# A nanobody against a Hyphomicrobiales phasin domain-containing protein

Target, the phasin domain-containing protein: MPTDITADLASIANQIIAQATTIGGETWSKIQKSAPLYIRGFSQNLLDIAAGVLANEITKADAKLYLLNARLLLVQGIANTAQIMLVQVQKFIDSVLNIVKGAINTSLKVAIL

Starting nanobody, numbered sequentially along the chain: QVQLQESGGGLVQAGGSLRLSCAASGRTEGLLVSGWFRQAPGKEREFVAAVGTRDGSTYNADSVKGRFTISRDNAKNTVSLQMNSLKPEDTAVYYCAAVFRIGGRYRFEIYWGQGTQVTVSS

Co-folded model of the target and the binder:
Amino acid sequence: MPTDITADLASIANQIIAQATTIGGETWSKIQKSAPLYIRGFSQNLLDIAAGVLANEITKADAKLYLLNARLLLVQGIANTAQIMLVQVQKFIDSVLNIVKGAINTSLKVAIL
Amino acid sequence: QVQLQESGGGLVQAGGSLRLSCAASGRTEGLLVSGWFRQAPGKEREFVAAVGTRDGSTYNADSVKGRFTISRDNAKNTVSLQMNSLKPEDTAVYYCAAVFRIGGRYRFEIYWGQGTQVTVSS
């Protein structure tokens, strides 16, 4: 269902954005205008990876590699657009994802994070 | 089509070092991530390390942080894993992996090497 896919995307993206907002700080103030676009893209990648695992179309090892690629694209996109150091964004995004990974995995119905 | 070939495996005593290499042949355009996984007998394949081709960002599993270093030589189209301070629990078949951008639902495709054995004796 198209609306179900859209609702799942919004749910995952909003959880990440909400936690990023809660952490806040200098990094978030610098990236908050641009980050939501990349976070939505990352959330779509998570949904695609989870669907592939649940349908037995990709292995757990495949999913791990796809996840690393998706996270790399997320961090690179934000850092380039906001014109800040890639390592600064990477550390911030890792902090956010580590906090929300349980909730995100529940939303995905599979533990990939 | 891309083919990945690992080399550099072997037998080493605990505390020793090995350097694994992975050569890619065929098309390399669209390569996004190169990495290493390992699998011990009776266990699931587990992540070891990866590097992004555009920005050189590296990622390491916690079990190998400080001991293993991944690097990529774009001119030679190779990715290497320097393994120091090896432990018997590092014994496994090590697989090279690469992610390429393609079309379709997932937009990416993964290629795997055949693996190279690393055995660490106590």
């Amino acid at each position: 269902m198209p609306t179900d896919i859209t609702a799942d995307l919004a749910s995952i993206a909003n959880q990440i954005i909400a936690q990023a907002t809660t952490i806040g700080g200098e990094t978030w103030s610098k990236i908050q205008k641009s980050a939501p676009l990349y976070i939505r893209g990352f959330s779509q990648n998570l949904l695609d990876i989870a669907a592939g695992v649940l349908a037995n179309e990709i292995t757990k090892a495949d999913a791990k590699l796809y996840l690393l690629n998706a996270r790399l694209l997320l961090v690179q996109g934000i850092a380039n657009t906001a014109q800040i150091m890639l390592v600064q964004v990477q550390k911030f995004i890792d902090s956010v994802l580590n906090i929300v990974k349980g909730a995100i995995n529940t939303s995905l119905k599979v533990a990939i994070l | 089509q891309v083919q990945l070939q690992e080399s550099g495996g072997g037998l080493v005593q605990a505390g020793g070092s090995l350097r694994l290499s992975c050569a890619a042949s065929g098309r390399t355009e669209g390569l996004l991530v190169s990495g290493w996984f390992r699998q011990a007998p009776g266990k699931e394949r587990e992540f070891v390390a990866a590097v992004g081709t555009r920005d050189g960002s590296t990622y390491n599993a916690d079990s190998v942080k400080g001991r293993f270093t991944i690097s990529r030589d774009n001119a030679k189209n190779t990715v290497s894993l320097q393994m120091n301070s090896l432990k018997p629990e590092d014994t496994a078949v090590y697989y090279c992996a690469a992610v390429f951008r393609i079309g379709g639902r997932y937009r990416f495709e993964i290629y795997w090497g055949q693996g190279t054995q690393v055995t660490v004796s106590s």

All structures and binding outcomes here were computed, and none comes from an assay.

## The CDR loops along the target's helices

Round 1 made the binder changes Ser57→Ile in CDR2 and Ala97→Trp in CDR3. The serine had grazed target Leu72, Leu86 and Gln90, and the alanine target Leu65. The pair was predicted to be severely damaging and was dropped. No reliable pose emerged, so crowding by either larger side chain is only a guess.

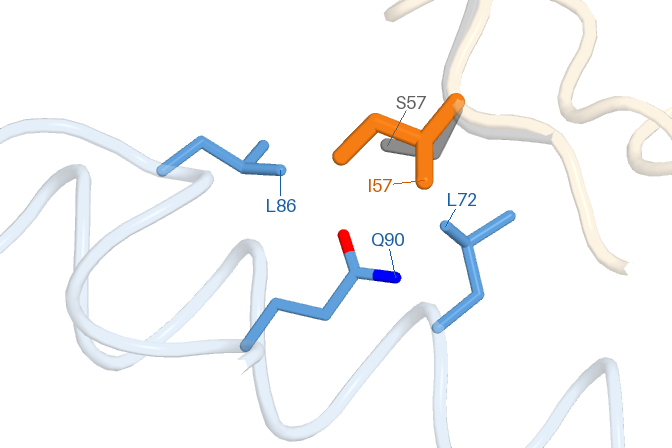
Ser57→Ile overlaid on the earlier pose near Leu72, Leu86 and Gln90, with the old side chain gray, the new orange and target residues blue. The close-ups each come from a single predicted structure, whose polar contacts are dashed; only those that persist from model to model count as bonds in the text.

Round 2 combined Ser57→Asp with Phe108→Leu in CDR3, where the phenylalanine lay against target Tyr66 and Leu73 and made a backbone hydrogen bond to Tyr66. This variant was predicted to bind far worse and was discarded. Its placement was uncertain, though a charge beside the target's leucines may have been costly.

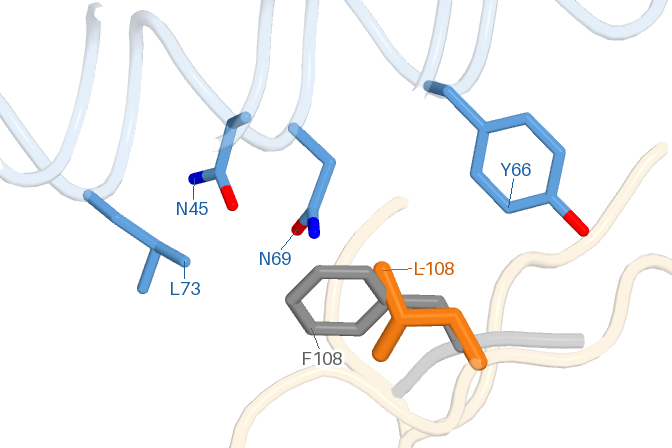
Phe108→Leu overlaid on the earlier pose, with target Asn45, Tyr66, Asn69 and Leu73.

In round 3, Val33→Pro altered a CDR1 residue resting on target Asn69, and Glu109→Gln one that skimmed target Tyr66. Predicted binding was much worse, and the starting design stayed. The model found no dependable arrangement; proline may have distorted CDR1.

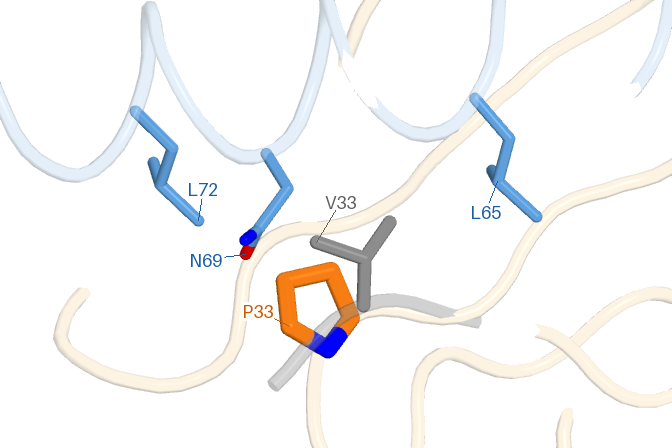
Val33→Pro overlaid on the earlier pose, with target Leu65, Asn69 and Leu72.

Round 4 tried Tyr106→Met and Ile110→Gln in CDR3. The tyrosine only brushed target Asp48, whereas the isoleucine sat against target Asp62, Leu65 and Tyr66. The changes were predicted to be very damaging and were not kept. Without a trustworthy pose, I can only suspect that glutamine was too polar for that largely hydrophobic patch.

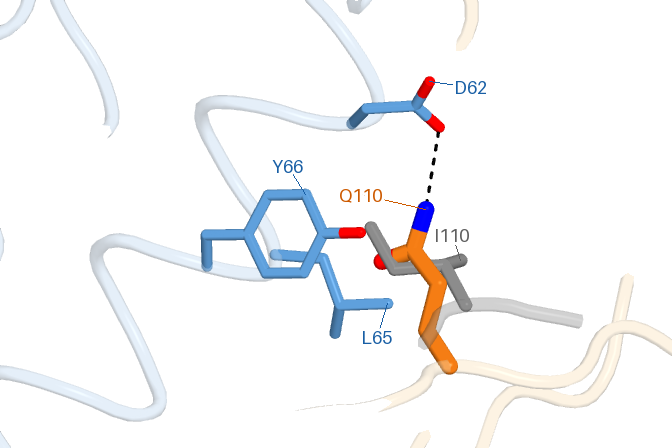
Ile110→Gln with target Asp62, Leu65 and Tyr66.

Round 5 paired Val33→Arg, beside target Asn69, with Ile110→Asp on the same patch. The variant was predicted to bind worse and was set aside. Again the pose was unresolved, but aspartate would plausibly give up hydrophobic contact while repelling target Asp62.

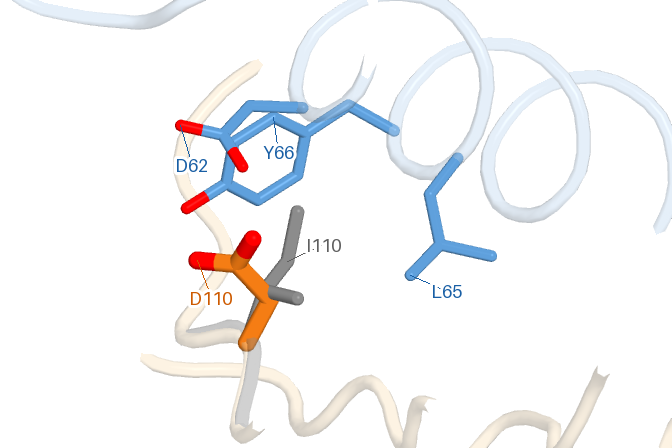
Ile110→Asp overlaid on the earlier pose, with target Asp62, Leu65 and Tyr66.

## Around target Tyr66 and Gln90

Round 6 introduced Thr53→Trp, at a CDR2 position with no persistent target contact, and Phe108→Gly, removing the ring that lay on target Tyr66 and Leu73. The pair was predicted to be strongly advantageous and became the best design so far.

Trp53 made no lasting contact either, and Gly108 only skimmed Tyr66. Elsewhere, however, binder Arg105 gained a salt bridge to target Glu57, binder Tyr106 reached target Ile49, and binder Ala97 settled on target Leu65. Glycine probably let CDR3 lie differently, although an indirect contribution from the tryptophan cannot be excluded.

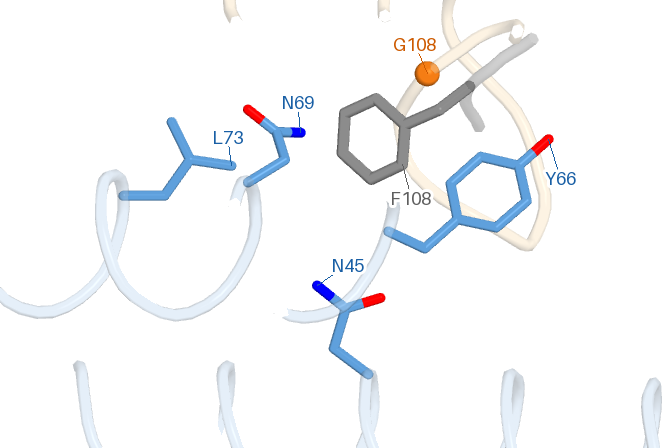
Phe108→Gly with target Asn45, Tyr66, Asn69 and Leu73.

Round 7 made Asp55→Ala and Ser57→Asn in CDR2, where the aspartate leaned on target Leu86 and the serine lightly met target Leu72, Leu86 and Gln90. The changes were predicted to be tolerated, with no real gain, and were not carried forward. Ala55 largely let go of Leu86, while Asn57 took up that contact and hydrogen-bonded to Gln90, so loss and gain may have cancelled.

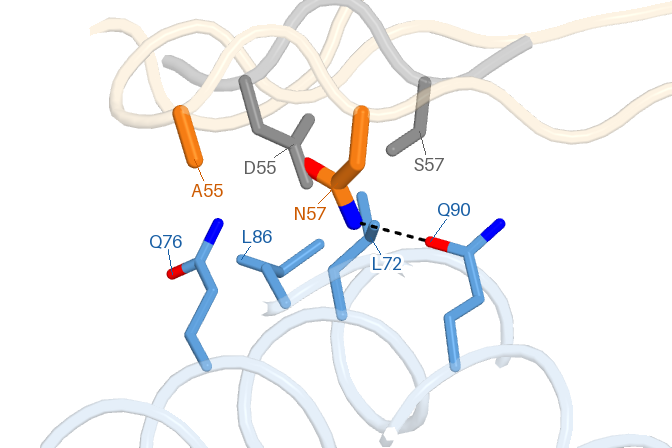
Ser57→Asn and Asp55→Ala with target Leu72, Gln76, Leu86 and Gln90.

Round 8 combined Asp55→Ser, beside target Leu86, with Tyr106→Glu. By now the tyrosine touched target Asp48, Ile49, Gly52, Ile58 and Tyr66 and hydrogen-bonded to Glu57. Binding was predicted to be worse, so the round 6 design stood. Ser55 moved to target Gln76, Glu106 shifted to target Asn69 and Leu73, and the binder's Arg105 salt bridge disappeared. A carboxylate was probably a poor replacement for a ring lying between acidic residues.

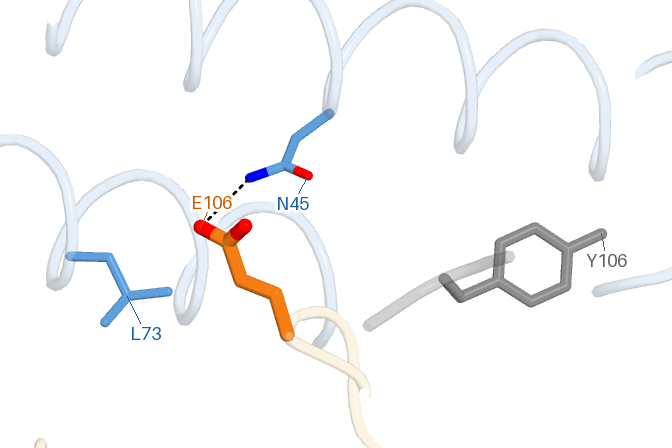
Tyr106→Glu with target Asn45 and Leu73, the old binder overlaid on the new pose.

In round 9 came Val99→Ile and Glu109→His, both in CDR3. The valine contacted target Leu65 and Asn69, and the glutamate just reached target Tyr66. This variant was predicted to bind better and became the best design so far.

Ile99 added Tyr66 to its contacts, while His109 stayed peripheral. Binder Ile110 gained a backbone hydrogen bond to Tyr66, and target Leu65 exchanged binder Ala97 and Trp112 for Val33. The extra methyl group may have improved the fit, though removing the glutamate's charge could also have helped.

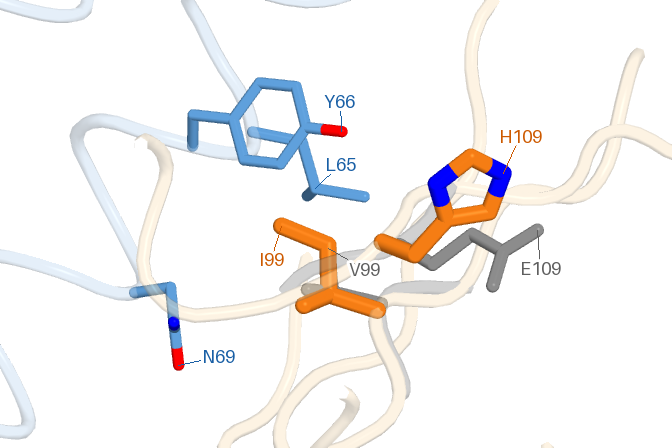
Val99→Ile and Glu109→His with target Leu65, Tyr66 and Asn69.

## The tip of CDR3

Round 10 tested Tyr106→Trp and Arg107→Leu. The tyrosine occupied its site around target Ile49 and Glu57; the arginine lay on target Asn45, its backbone hydrogen-bonded to target Asn69. The pair was predicted to be highly damaging and was rejected. Trp106 moved to Asn45 and hydrogen-bonded to target Asp48, Leu107 met target Tyr66, and CDR1 and framework contacts were lost. The bigger ring may not have fitted the tyrosine's site.

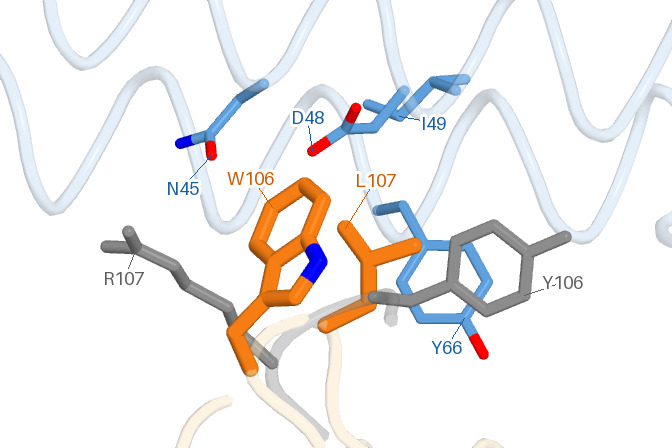
Tyr106→Trp and Arg107→Leu with target Asn45, Asp48, Ile49 and Tyr66, the old binder overlaid on the new pose.

Round 11 made Arg105→Lys, at the salt bridge to target Glu57, and Gly108→Gln, at the edge of target Tyr66. Far worse binding was predicted, and neither change was kept. Gln108 hydrogen-bonded to target Asn69, but Lys105 found no stable partner, and binder Tyr106 lost target Asp48, Ile49 and Gly52. One new hydrogen bond apparently could not pay for a displaced loop.

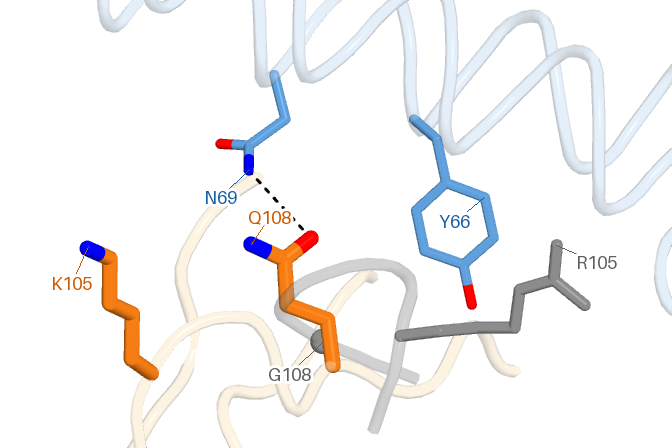
Arg105→Lys and Gly108→Gln with target Tyr66 and Asn69, the old binder overlaid on the new pose.

In round 12, Gly108→Val and His109→Tyr enlarged two residues that only brushed target Tyr66. The variant was predicted to bind much worse and was dropped. It could not be placed with confidence; valine may have denied the loop a shape open to glycine.

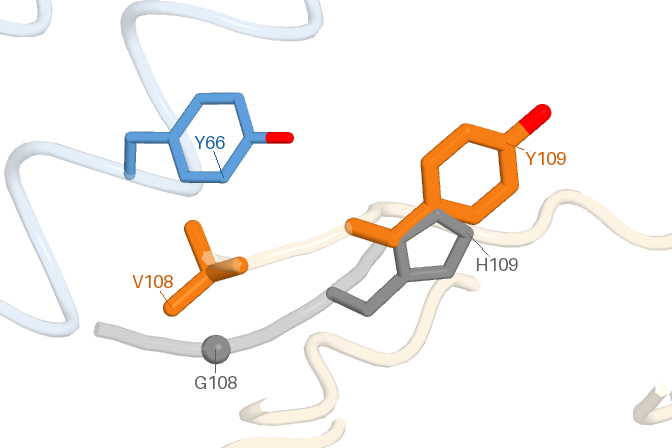
Gly108→Val and His109→Tyr with target Tyr66.

## The surface around target Leu65 and its flanks

Round 13 paired Ser57→Gln with Ile99→Phe. The serine now hydrogen-bonded to target Gln90, and the isoleucine fitted against target Leu65, Tyr66 and Asn69. The changes were predicted to be severely damaging and were discarded. No credible pose resulted, though either side chain could have been too large.

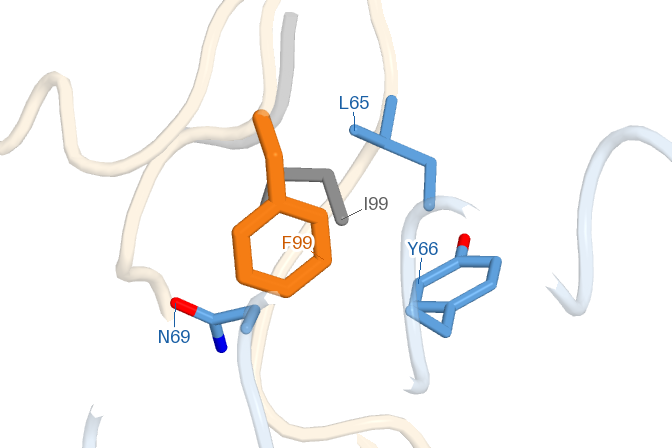
Ile99→Phe with target Leu65, Tyr66 and Asn69.

Round 14 restored two starting residues with Ile99→Val and Gly108→Phe, at positions that both touched target Tyr66. Predicted binding was far worse, leaving the round 9 design in place. Val99 lost Tyr66. Phe108 recovered its original contacts, but binder Tyr106 lost target Ile58, and CDR1 and CDR2 contacts slipped. Since Trp53 and His109 remained, they seemed insufficient by themselves to explain the earlier gains.

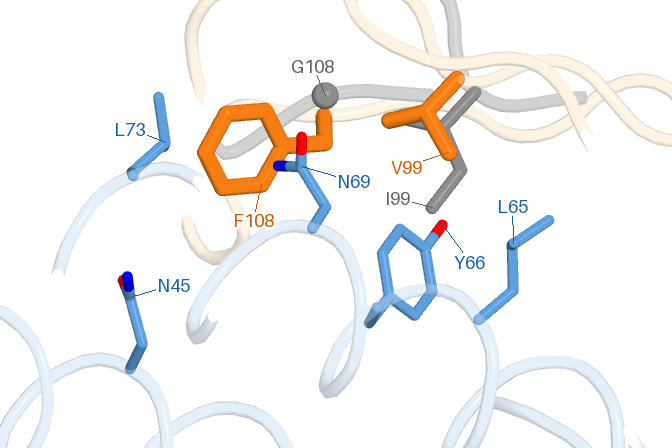
Ile99→Val and Gly108→Phe with target Asn45, Leu65, Tyr66, Asn69 and Leu73.

Round 15 combined Arg105→Lys and Tyr106→Ser, replacing both residues that bonded to target Glu57. The variant was predicted to bind worse and was not adopted. Lysine again made no steady contact, Ser106 only grazed target Asn45, Asn69 and Leu73, and binder Ile99 and Arg107 lost their hold on Asn69. Both original side chains probably helped anchor the loop.

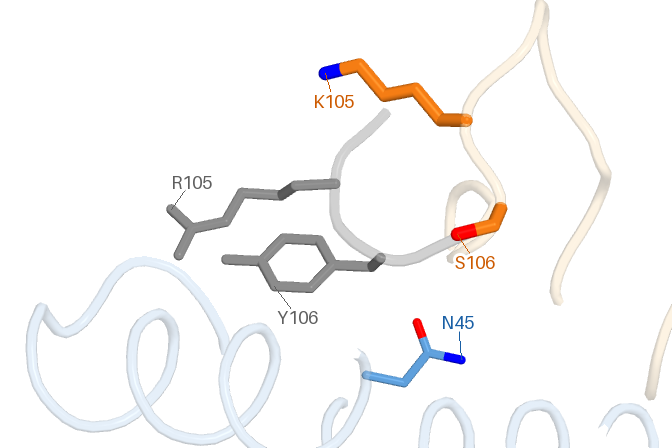
Tyr106→Ser and Arg105→Lys with target Asn45, the old binder overlaid on the new pose.

Round 16 made Val33→Ile, where the valine now touched target Leu65, Asn69 and Leu72, and Ser57→Thr, at the hydrogen bond to target Gln90. The pair was predicted to be advantageous and was kept. Ile33 additionally reached target Leu68, Thr57 retained the hydrogen bond while resting on Leu72, and binder Asp55 hydrogen-bonded to target Gln76. Each added methyl group plausibly filled space beside a leucine without disturbing existing contacts.

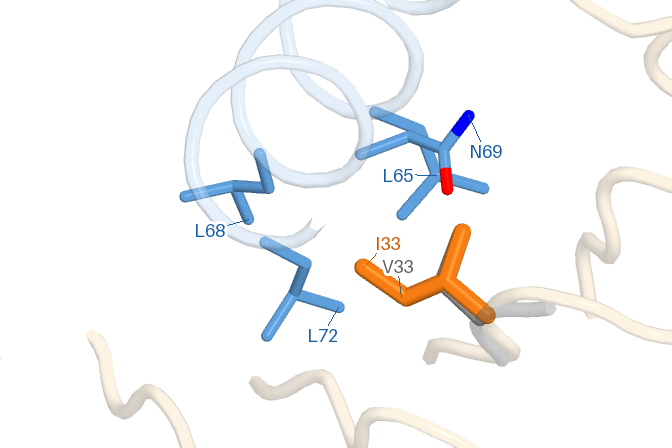
Val33→Ile with target Leu65, Leu68, Asn69 and Leu72.

## What the target wants from a binder

The best design overall came from round 16 and carried Val33→Ile, Thr53→Trp, Ser57→Thr, Val99→Ile, Phe108→Gly and Glu109→His. It was predicted to bind far better than the start, with a confidently modelled interface.

Final sequence: QVQLQESGGGLVQAGGSLRLSCAASGRTEGLLISGWFRQAPGKEREFVAAVGWRDGTTYNADSVKGRFTISRDNAKNTVSLQMNSLKPEDTAVYYCAAIFRIGGRYRGHIYWGQGTQVTVSS

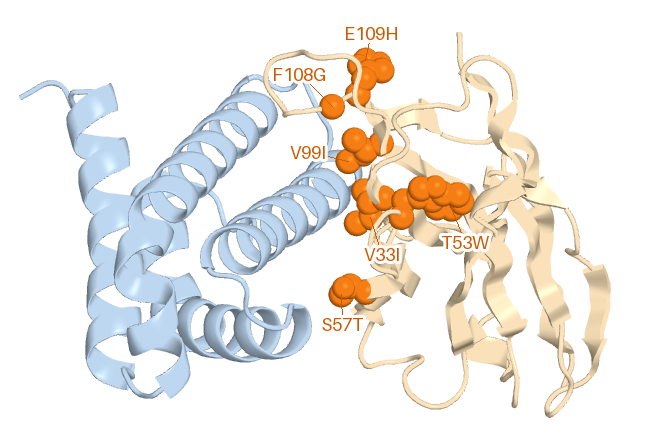
The final complex, with the target pale blue, the binder pale orange and side chains differing from the start as orange spheres.

Because changes came in pairs, individual preferences remain inferences. The predictions favor hydrophobic cover for the target helix bearing Leu65, Tyr66, Leu68 and Leu72. Isoleucines at binder positions 33, 99 and 110 supplied it, alongside Tyr59 and the unchanged framework residues Phe37 and Phe47, with Trp112 hydrogen-bonding to target Asp62.

In CDR3 they favor arginine at 105 for target Glu57, tyrosine at 106 for the site around target Ile49, arginine at 107 near target Asn45, and glycine at 108, probably to let those residues settle. In CDR2 they favor a compact, neutral hydrogen-bonding residue at 57, such as threonine, facing target Gln90.

The predictions argue against proline or arginine at binder position 33, aromatic bulk at 97 or 99, polar side chains at 110, and replacing Arg105, Tyr106 or Gly108.